The target was a putative PilT protein-like protein from Actinomycetes, or possibly one domain of it. The binder was a nanobody.

Target sequence: MTEVYAPALIDLEFANVTRGLLRAGKITEHMADRAVRKLPSFPMRRVKHEGLLFRVWELRHNYSPYDASYVALAEQLGATLLTGDARLQRGTGKRCPVELIG

Starting nanobody: EVQLVESGGGTVQPGGSLRLSCEVSGTDISGYTPGWDRQAPGKQRELVATINSRGTINYADSVKGRFAISRDKDKNTVYLEMNNLKPEDTAVYYCDVKEADTELGLIFVSWGQGTQVTVSS

This is the structural model for those sequences.
């Protein structure tokens, strides 16, 4: 059995990344609209930032609040990140968020 | 697809020992953080132990000094040696594999069906 977890702010980050891909000409308006419209029904557990916020604050010297929320969630789940900065390289990898939804 | 098969559970007397095994297929555990969770009747699932790709180990306070997690990368298998077992260790033990996908901002957790451990006098 596999479950997918993310900080709740992932929805806004997804919209921002999708907008960037659209502006760069890497996806069409139809693809972007479809992906954002489907996102709320995507089966993942959204972890509210209220439950992460204290740890986010402890991490403030190393990460933005967005990145710290991901690190905090990984800690709660026992998932170890290879580096604390790997998330900041988002968008250079092998997968497009639209492909994940579609 | 990732599959995890736990084995080694059973019934033991207090003070006894068991060794749990988890064979993982569909992925290479050396790139992930395998671990063990447990859930006792009427309680929330709790993290018991993890071993990350660098070999760093974490234990729940309740099991430190009594349990030992290890892995065999060649067999793609994770182990939990449980010593000095107590009635409060009675639970279903789940093997899991956790993957942080930093490019997508997602954390994937895969687990098996669990193996029962019962400690009774």
């Amino acid at each position: 059995m596999t479950e997918v977890y993310a900080p709740a702010l992932i929805d806004l980050e997804f919209a921002n990344v999708t907008r960037g891909l659209l502006r760069a000409g890497k996806i069409t308006e139809h693809m972007a609209d479809r992906a954002v419209r489907k996102l709320p029904s995507f089966p993942m557990r959204r972890v509210k930032h209220e439950g992460l916020l204290f740890r986010v604050w402890e991490l403030r010297h190393n990460y933005s609040p967005y990145d710290a929320s991901y690190v905090a969630l990984a800690e709660q789940l026992g998932a170890t990140l290879l580096t604390g900065d790997a998330r900041l390289q988002r968008g250079t990898g092998k997968r497009c968020p639209v492909e994940l939804i579609g | 697809e990732v599959q995890l098969v736990e084995s080694g559970g059973g019934t033991v007397q207090p003070g006894g020992s068991l060794r749990l095994s988890c064979e993982v297929s569909g992925t290479d555990i050396s790139g992930y953080t395998p671990g063990w969770d447990r859930q006792a009747p009427g309680k929330q699932r709790e993290l018991v132990a993890t071993i990350n790709s660098r070999g760093t180990i974490n234990y729940a306070d309740s099991v430190k000094g009594r349990f030992a997690i290890s892995r065999d990368k060649d067999k793609n298998t994770v182990y939990l040696e449980m010593n000095n077992l107590k009635p409060e260790d009675t639970a279903v033990y789940y093997c899991d594999v956790k993957e942080a996908d930093t490019e997508l901002g997602l954390i994937f957790v895969s687990w098996g069906q669990g193996t029962q451990v019962t400690v009774s006098s």

The site combined the target's N-terminal strand with a neighbouring helix bearing Tyr70, Leu73, Ala74 and Leu77. The nanobody's CDR3 loop initially paired with the strand and rested against the helix. Residues are numbered sequentially along each chain, not by an antibody scheme.

All structures and binding outcomes here came from computation, not measurement. Each trial changed the binder that was best so far, the incumbent.

## Trial 1

Histidine went in place of Tyr32, which had no steady contact, and isoleucine in place of Val109, which shared a backbone hydrogen bond with target Glu3 and leaned on Tyr5. The modelled interaction got stronger, and both changes were kept. Ile109 also reached target Leu77, plausibly thanks to its extra carbon, while binder Thr33 gained a hydrogen bond to target Thr80.

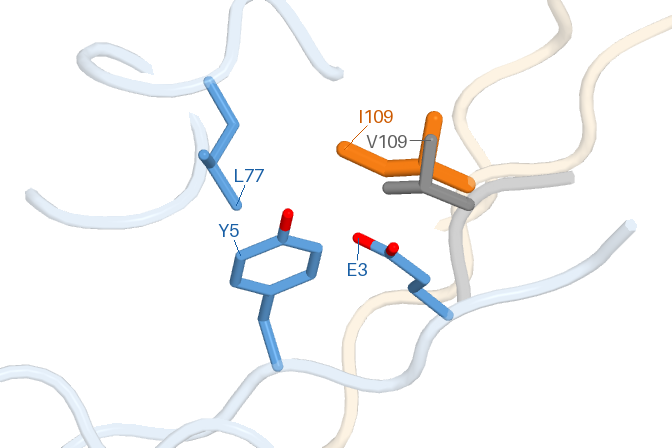
Isoleucine (orange) in place of Val109 (gray), with target Glu3, Tyr5 and Leu77 (blue). Only one of the repeated predictions is pictured each time, with dashes for its possible hydrogen bonds; the text counts only contacts that most of the models share.

## Trial 2

Arginine replaced Ala100, which grazed target Thr80 and Leu81; valine replaced Leu104, which lay against target Arg95 and Pro97; and tyrosine replaced Ile107, which paired with target Tyr5 and touched Leu73, Ala74 and Leu77. The variant was predicted to bind much more weakly. No reliable pose emerged; tyrosine or arginine may have been too bulky.

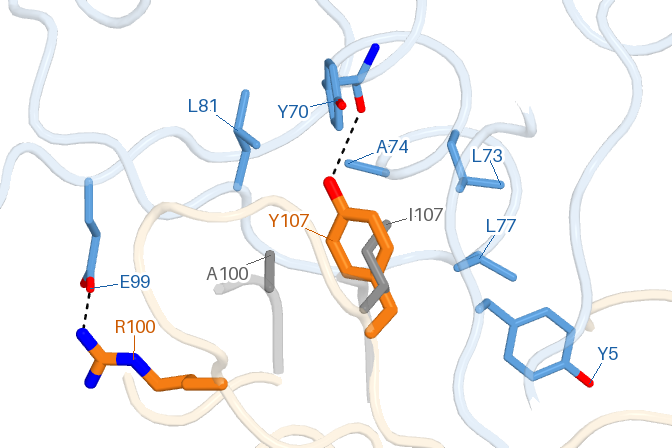
Tyrosine at 107 and arginine at 100, with target Tyr5, Tyr70, Leu77 and Leu81.

## Trial 3

Leucine took the place of Thr33, hydrogen-bonded to target Thr80; tyrosine that of Asn52, also against Thr80; and alanine that of Gly105, which skimmed target Ile10 and Tyr70. Together they were predicted to be severely damaging. The binder's position became uncertain. Leucine lacks threonine's hydroxyl, and the other two additions may have caused crowding.

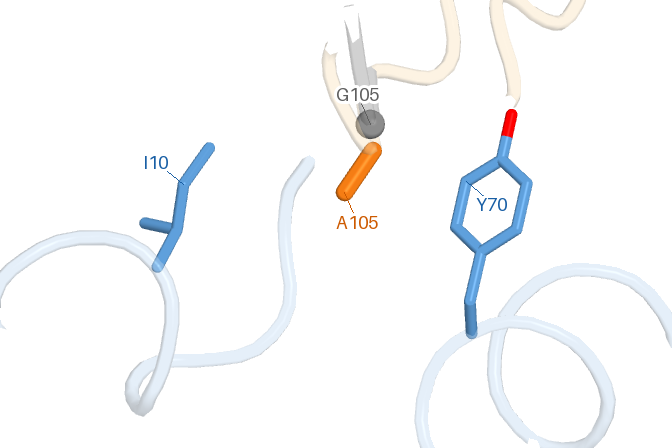
Alanine in place of Gly105, with target Ile10 and Tyr70.

## Trial 4

Threonine replaced Ile57 and isoleucine replaced Glu99, neither a steady contact. Glutamate replaced Ala100, still grazing target Thr80 and Leu81, and alanine replaced Phe108, which covered target Thr2 and Val4.

This variant outperformed in silico and became the incumbent. Glu100 met target Ala79 and hydrogen-bonded to the Thr80 backbone, while Ala108 only brushed the strand. The new bond may have helped, though no change was isolated.

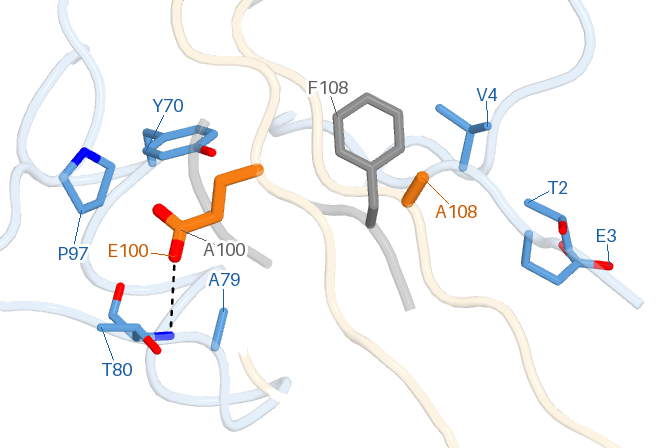
Glutamate at 100 and alanine at 108, with target Thr2, Val4, Ala79 and Thr80.

## Trial 5

Tyrosine went in place of Thr50, lightly touching target Gly78; methionine in place of Asn52, against target Thr80; and aspartate in place of Leu106, which rested on target Val4 and Ile10. Predicted binding became far weaker, with no dependable pose. Putting a charge against those hydrophobic side chains was probably costly.

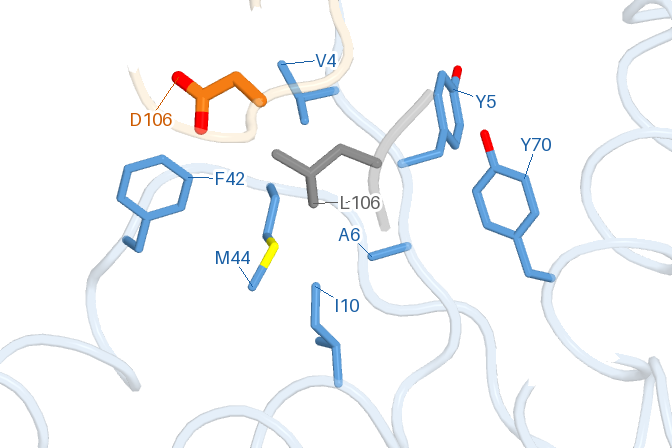
Aspartate at 106, overlaid on the incumbent's pose, with target Val4, Ile10 and Tyr70.

## Trial 6

Isoleucine replaced both Thr33, against target Ala79, and Glu100, bonded to the target's Thr80 backbone. Proline replaced Thr102, by now without steady contact.

The modelled interaction got weaker. Ile33 still touched target Ala79, Ile100 lay against target Tyr70 and Leu81, and Pro102 met target Tyr70 and Leu88. The added packing may not have compensated for losing glutamate's hydrogen bond.

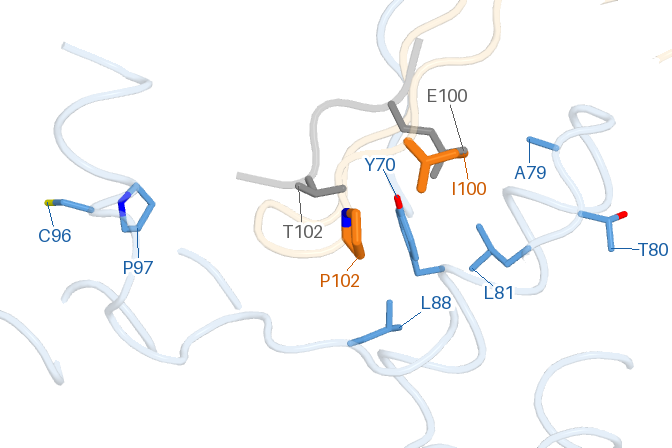
Isoleucine at 100 and proline at 102, with target Tyr70, Thr80, Leu81 and Leu88.

## Trial 7

Serine replaced Leu104, which just reached target Ile10, and alanine replaced Ile107, nestled against target Tyr70, Leu73, Ala74 and Leu77. The pair was predicted to be very damaging. Ala107 kept its backbone bond to target Tyr5 but lost the helix contacts, and binder Glu100 and Leu106 lost hydrogen bonds. Strand pairing apparently needed support from a larger hydrophobic side chain.

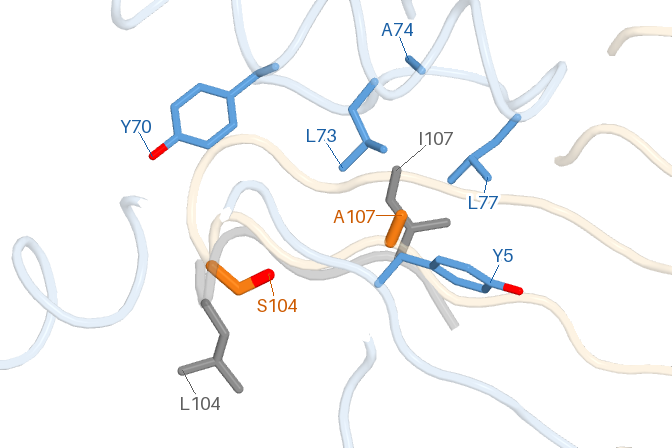
Alanine at 107 and serine at 104, with target Tyr5, Tyr70, Leu73 and Leu77.

## Trial 8

Isoleucine went in place of Thr56 and proline in place of Thr102, neither a steady contact. Asparagine replaced Asp101, which only grazed target Tyr70. The variant was predicted to bind more tightly and became the incumbent.

Asn101 hydrogen-bonded through its backbone to target Tyr70. Pro102 settled against target Tyr70, Arg87 and Leu88 and made a backbone bond with Gly93. Binder Glu100 gained a backbone bond to target Arg87, and binder Glu103 paired with target Gly93 and Lys94, while Ile56 made no lasting contact. Proline restricts the backbone and may have held the loop in a favorable shape, this time with Glu100 intact.

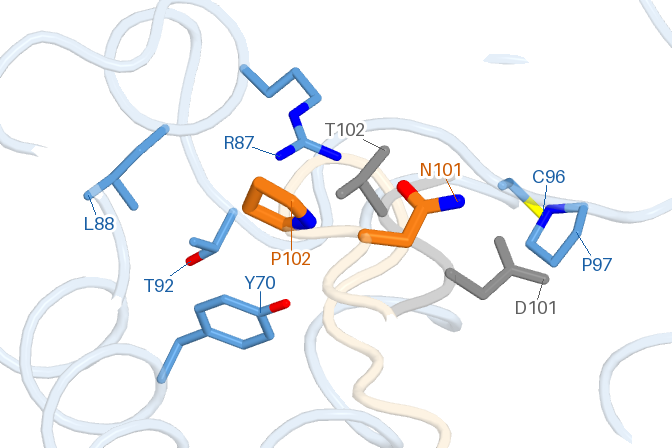
Proline at 102 and asparagine at 101, with target Tyr70, Arg87 and Leu88.

## Trial 9

Serine replaced Asn52, which brushed target Thr80 and Leu82, and isoleucine replaced Glu100, which touched target Ala79 and Leu81 and bonded to Thr80 and Arg87. The variant underperformed badly in silico and could not be placed reliably. As in trial 6, losing glutamate's bond was a plausible cause.

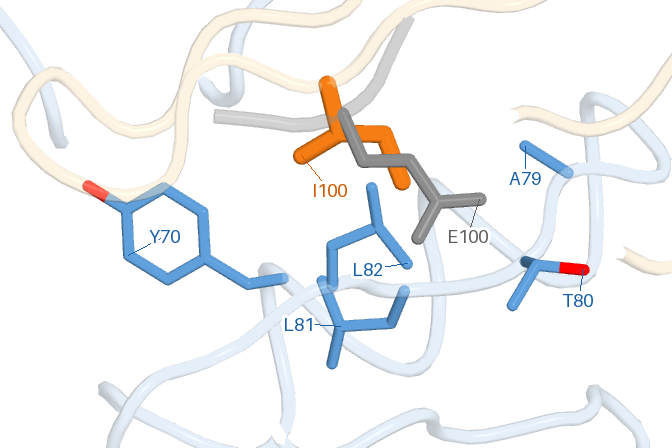
Isoleucine in place of Glu100, with target Ala79, Thr80 and Leu81.

## Trial 10

Aspartate replaced Ser53, which had no steady contact; leucine replaced Gly105, skimming target Tyr66 and Tyr70; and glutamate replaced Leu106, on target Val4 and Ile10. The modelled interaction got much weaker, leaving no convincing pose. An acid again faced a hydrophobic patch, and leucine may have crowded glycine's space.

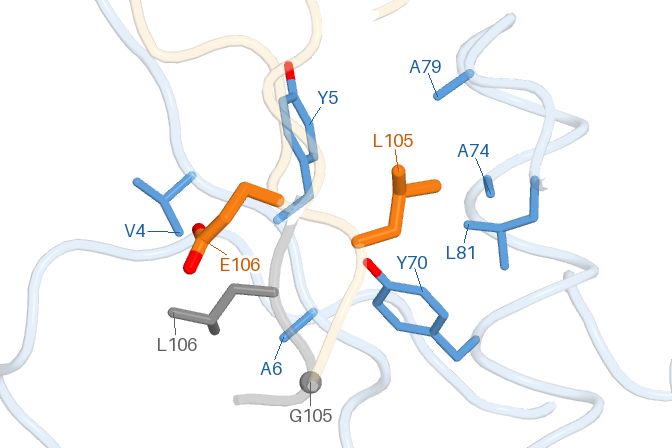
Glutamate at 106 and leucine at 105, overlaid on the incumbent's pose, with target Val4 and Tyr70.

## Trial 11

Asparagine went in place of Pro102, against target Tyr70, Arg87 and Leu88, and tyrosine in place of Gly105, which lightly touched target Tyr66 and Tyr70. Much weaker binding was predicted. Asn102 hydrogen-bonded to target Tyr70 and Tyr105 lay against both tyrosines, but the backbone bonds to target Arg87, Gly93 and Lys94 vanished. Loop shape seemed to matter more than the new contacts.

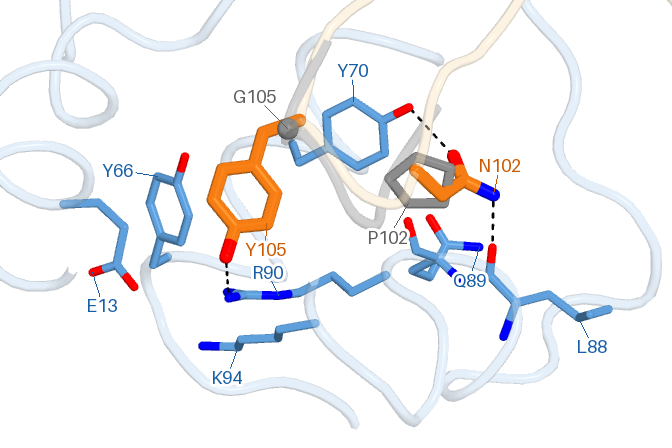
Tyrosine at 105 and asparagine at 102, with target Tyr66, Tyr70 and Leu88.

## Trial 12

Isoleucine replaced Thr33, beside target Ala79, and Glu100, bonded to target Thr80 and Arg87. These changes were predicted to be highly damaging, and no clear pose formed. Both removed side chains capable of hydrogen bonding near Thr80, and the presence of Asn101 and Pro102 did not rescue them.

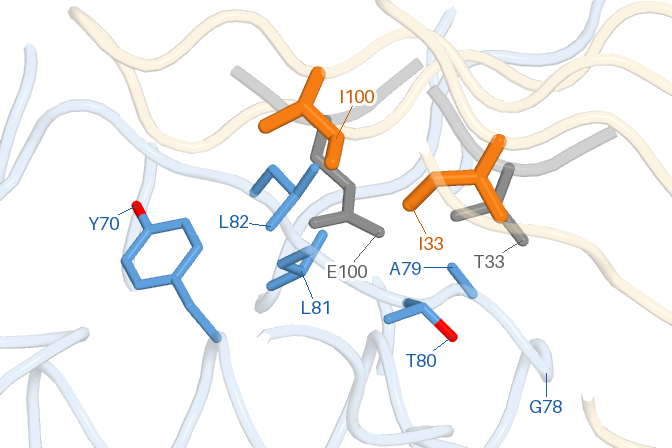
Isoleucines at 100 and 33, with target Ala79, Thr80 and Leu81.

## Trial 13

Phenylalanine replaced Thr33, against target Ala79, and lysine replaced Ser110, hydrogen-bonded to target Thr2. In silico, the variant underperformed by a wide margin, without a trustworthy pose. Both positions had traded a small hydroxyl side chain for something larger, perhaps too large.

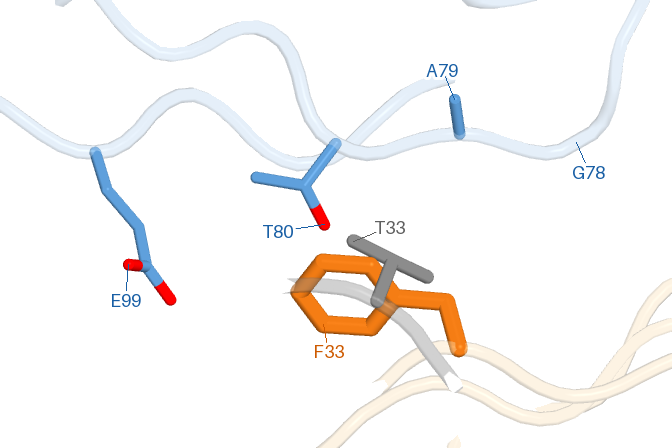
Phenylalanine in place of Thr33, with target Gly78, Ala79 and Thr80.

## Trial 14

Phenylalanine went in place of Ile109, against target Tyr5 and Leu77, and valine in place of Ser110, the partner of target Thr2. The modelled interaction weakened sharply and the pose became uncertain. Valine cannot supply serine's side-chain hydrogen bond, and the ring may have overfilled isoleucine's space.

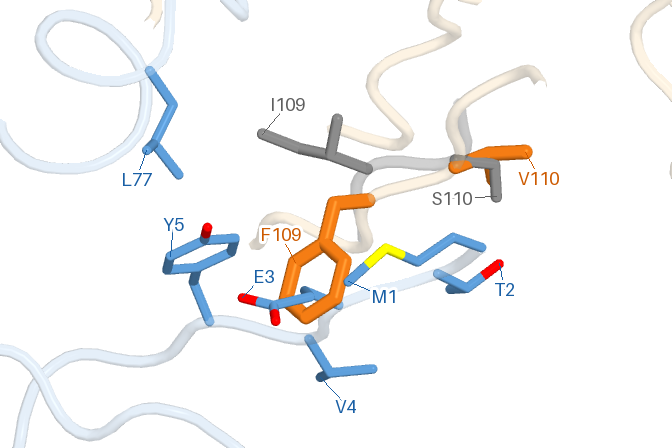
Phenylalanine at 109 and valine at 110, overlaid on the incumbent's pose, with target Thr2, Tyr5 and Leu77.

## Trial 15

Glycine replaced Pro102, against target Tyr70 and Leu88, and serine replaced Gly105, skimming target Tyr70. Valine replaced Ile107 and arginine replaced Ile109, both touching target Tyr5 and Leu77. The set was predicted to be heavily damaging, and no credible pose remained. A looser loop and poorer hydrophobic packing could both have contributed.

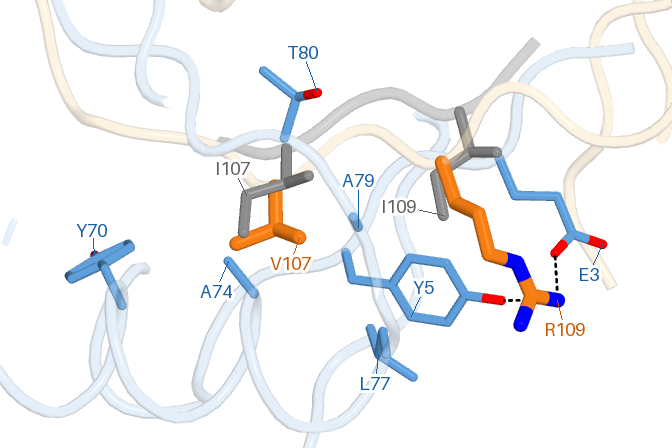
Valine at 107 and arginine at 109, with target Tyr5, Tyr70 and Leu77.

## Trial 16

Arginine replaced Ser53, which lacked steady contact, and serine replaced Glu100, bonded to target Thr80 and Arg87. Phenylalanine replaced Leu104, on target Arg95, and asparagine replaced Leu106, on target Val4 and Ile10. The variant was predicted to bind far more weakly, with no settled pose. Serine may have been too short, and asparagine too polar for its surroundings.

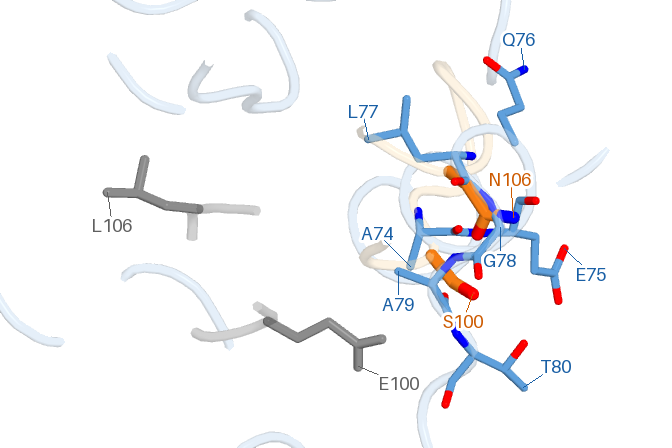
Serine at 100 and asparagine at 106, overlaid on the incumbent's pose, with target Leu77, Ala79 and Thr80.

## What the predictions favor

The best design came from trial 8 and carried the changes from trials 1 and 4. Its interface was confidently modelled, and it was predicted to bind far more tightly than the start.

Final nanobody: EVQLVESGGGTVQPGGSLRLSCEVSGTDISGHTPGWDRQAPGKQRELVATINSRGITNYADSVKGRFAISRDKDKNTVYLEMNNLKPEDTAVYYCDVKIENPELGLIAISWGQGTQVTVSS

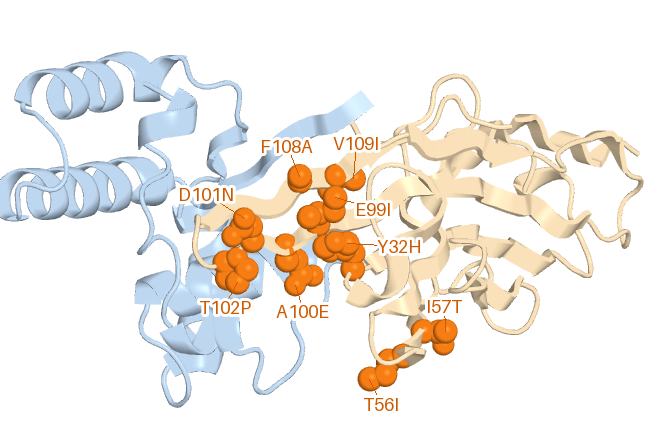
The final complex, with the target pale blue, the binder pale orange and changed side chains as orange spheres.

The predictions favored a CDR3 that paired with the target's N-terminal strand through binder Ile107, Ile109 and the adjoining Trp111. Medium-sized aliphatic side chains suited this stretch: Leu106 against target Val4 and Ile10, Ile107 against the Tyr70 helix, and Ile109 against target Tyr5 and Leu77.

Earlier in the loop, they favored Glu100 bonding to the target's Thr80 backbone, then Asn101 and Pro102, with binder Glu103 pairing with target Gly93 to Arg95 and forming a salt bridge with Arg90. Glycine at 105 and small hydroxyl side chains at 33 and 110 also looked worth keeping.

The changes to avoid were polar or charged residues at 106, shrinking or enlarging Ile107, any side chain at 105, and giving up Glu100. Since changes always came in groups, these preferences remain inferences, firmest where different combinations pointed the same way.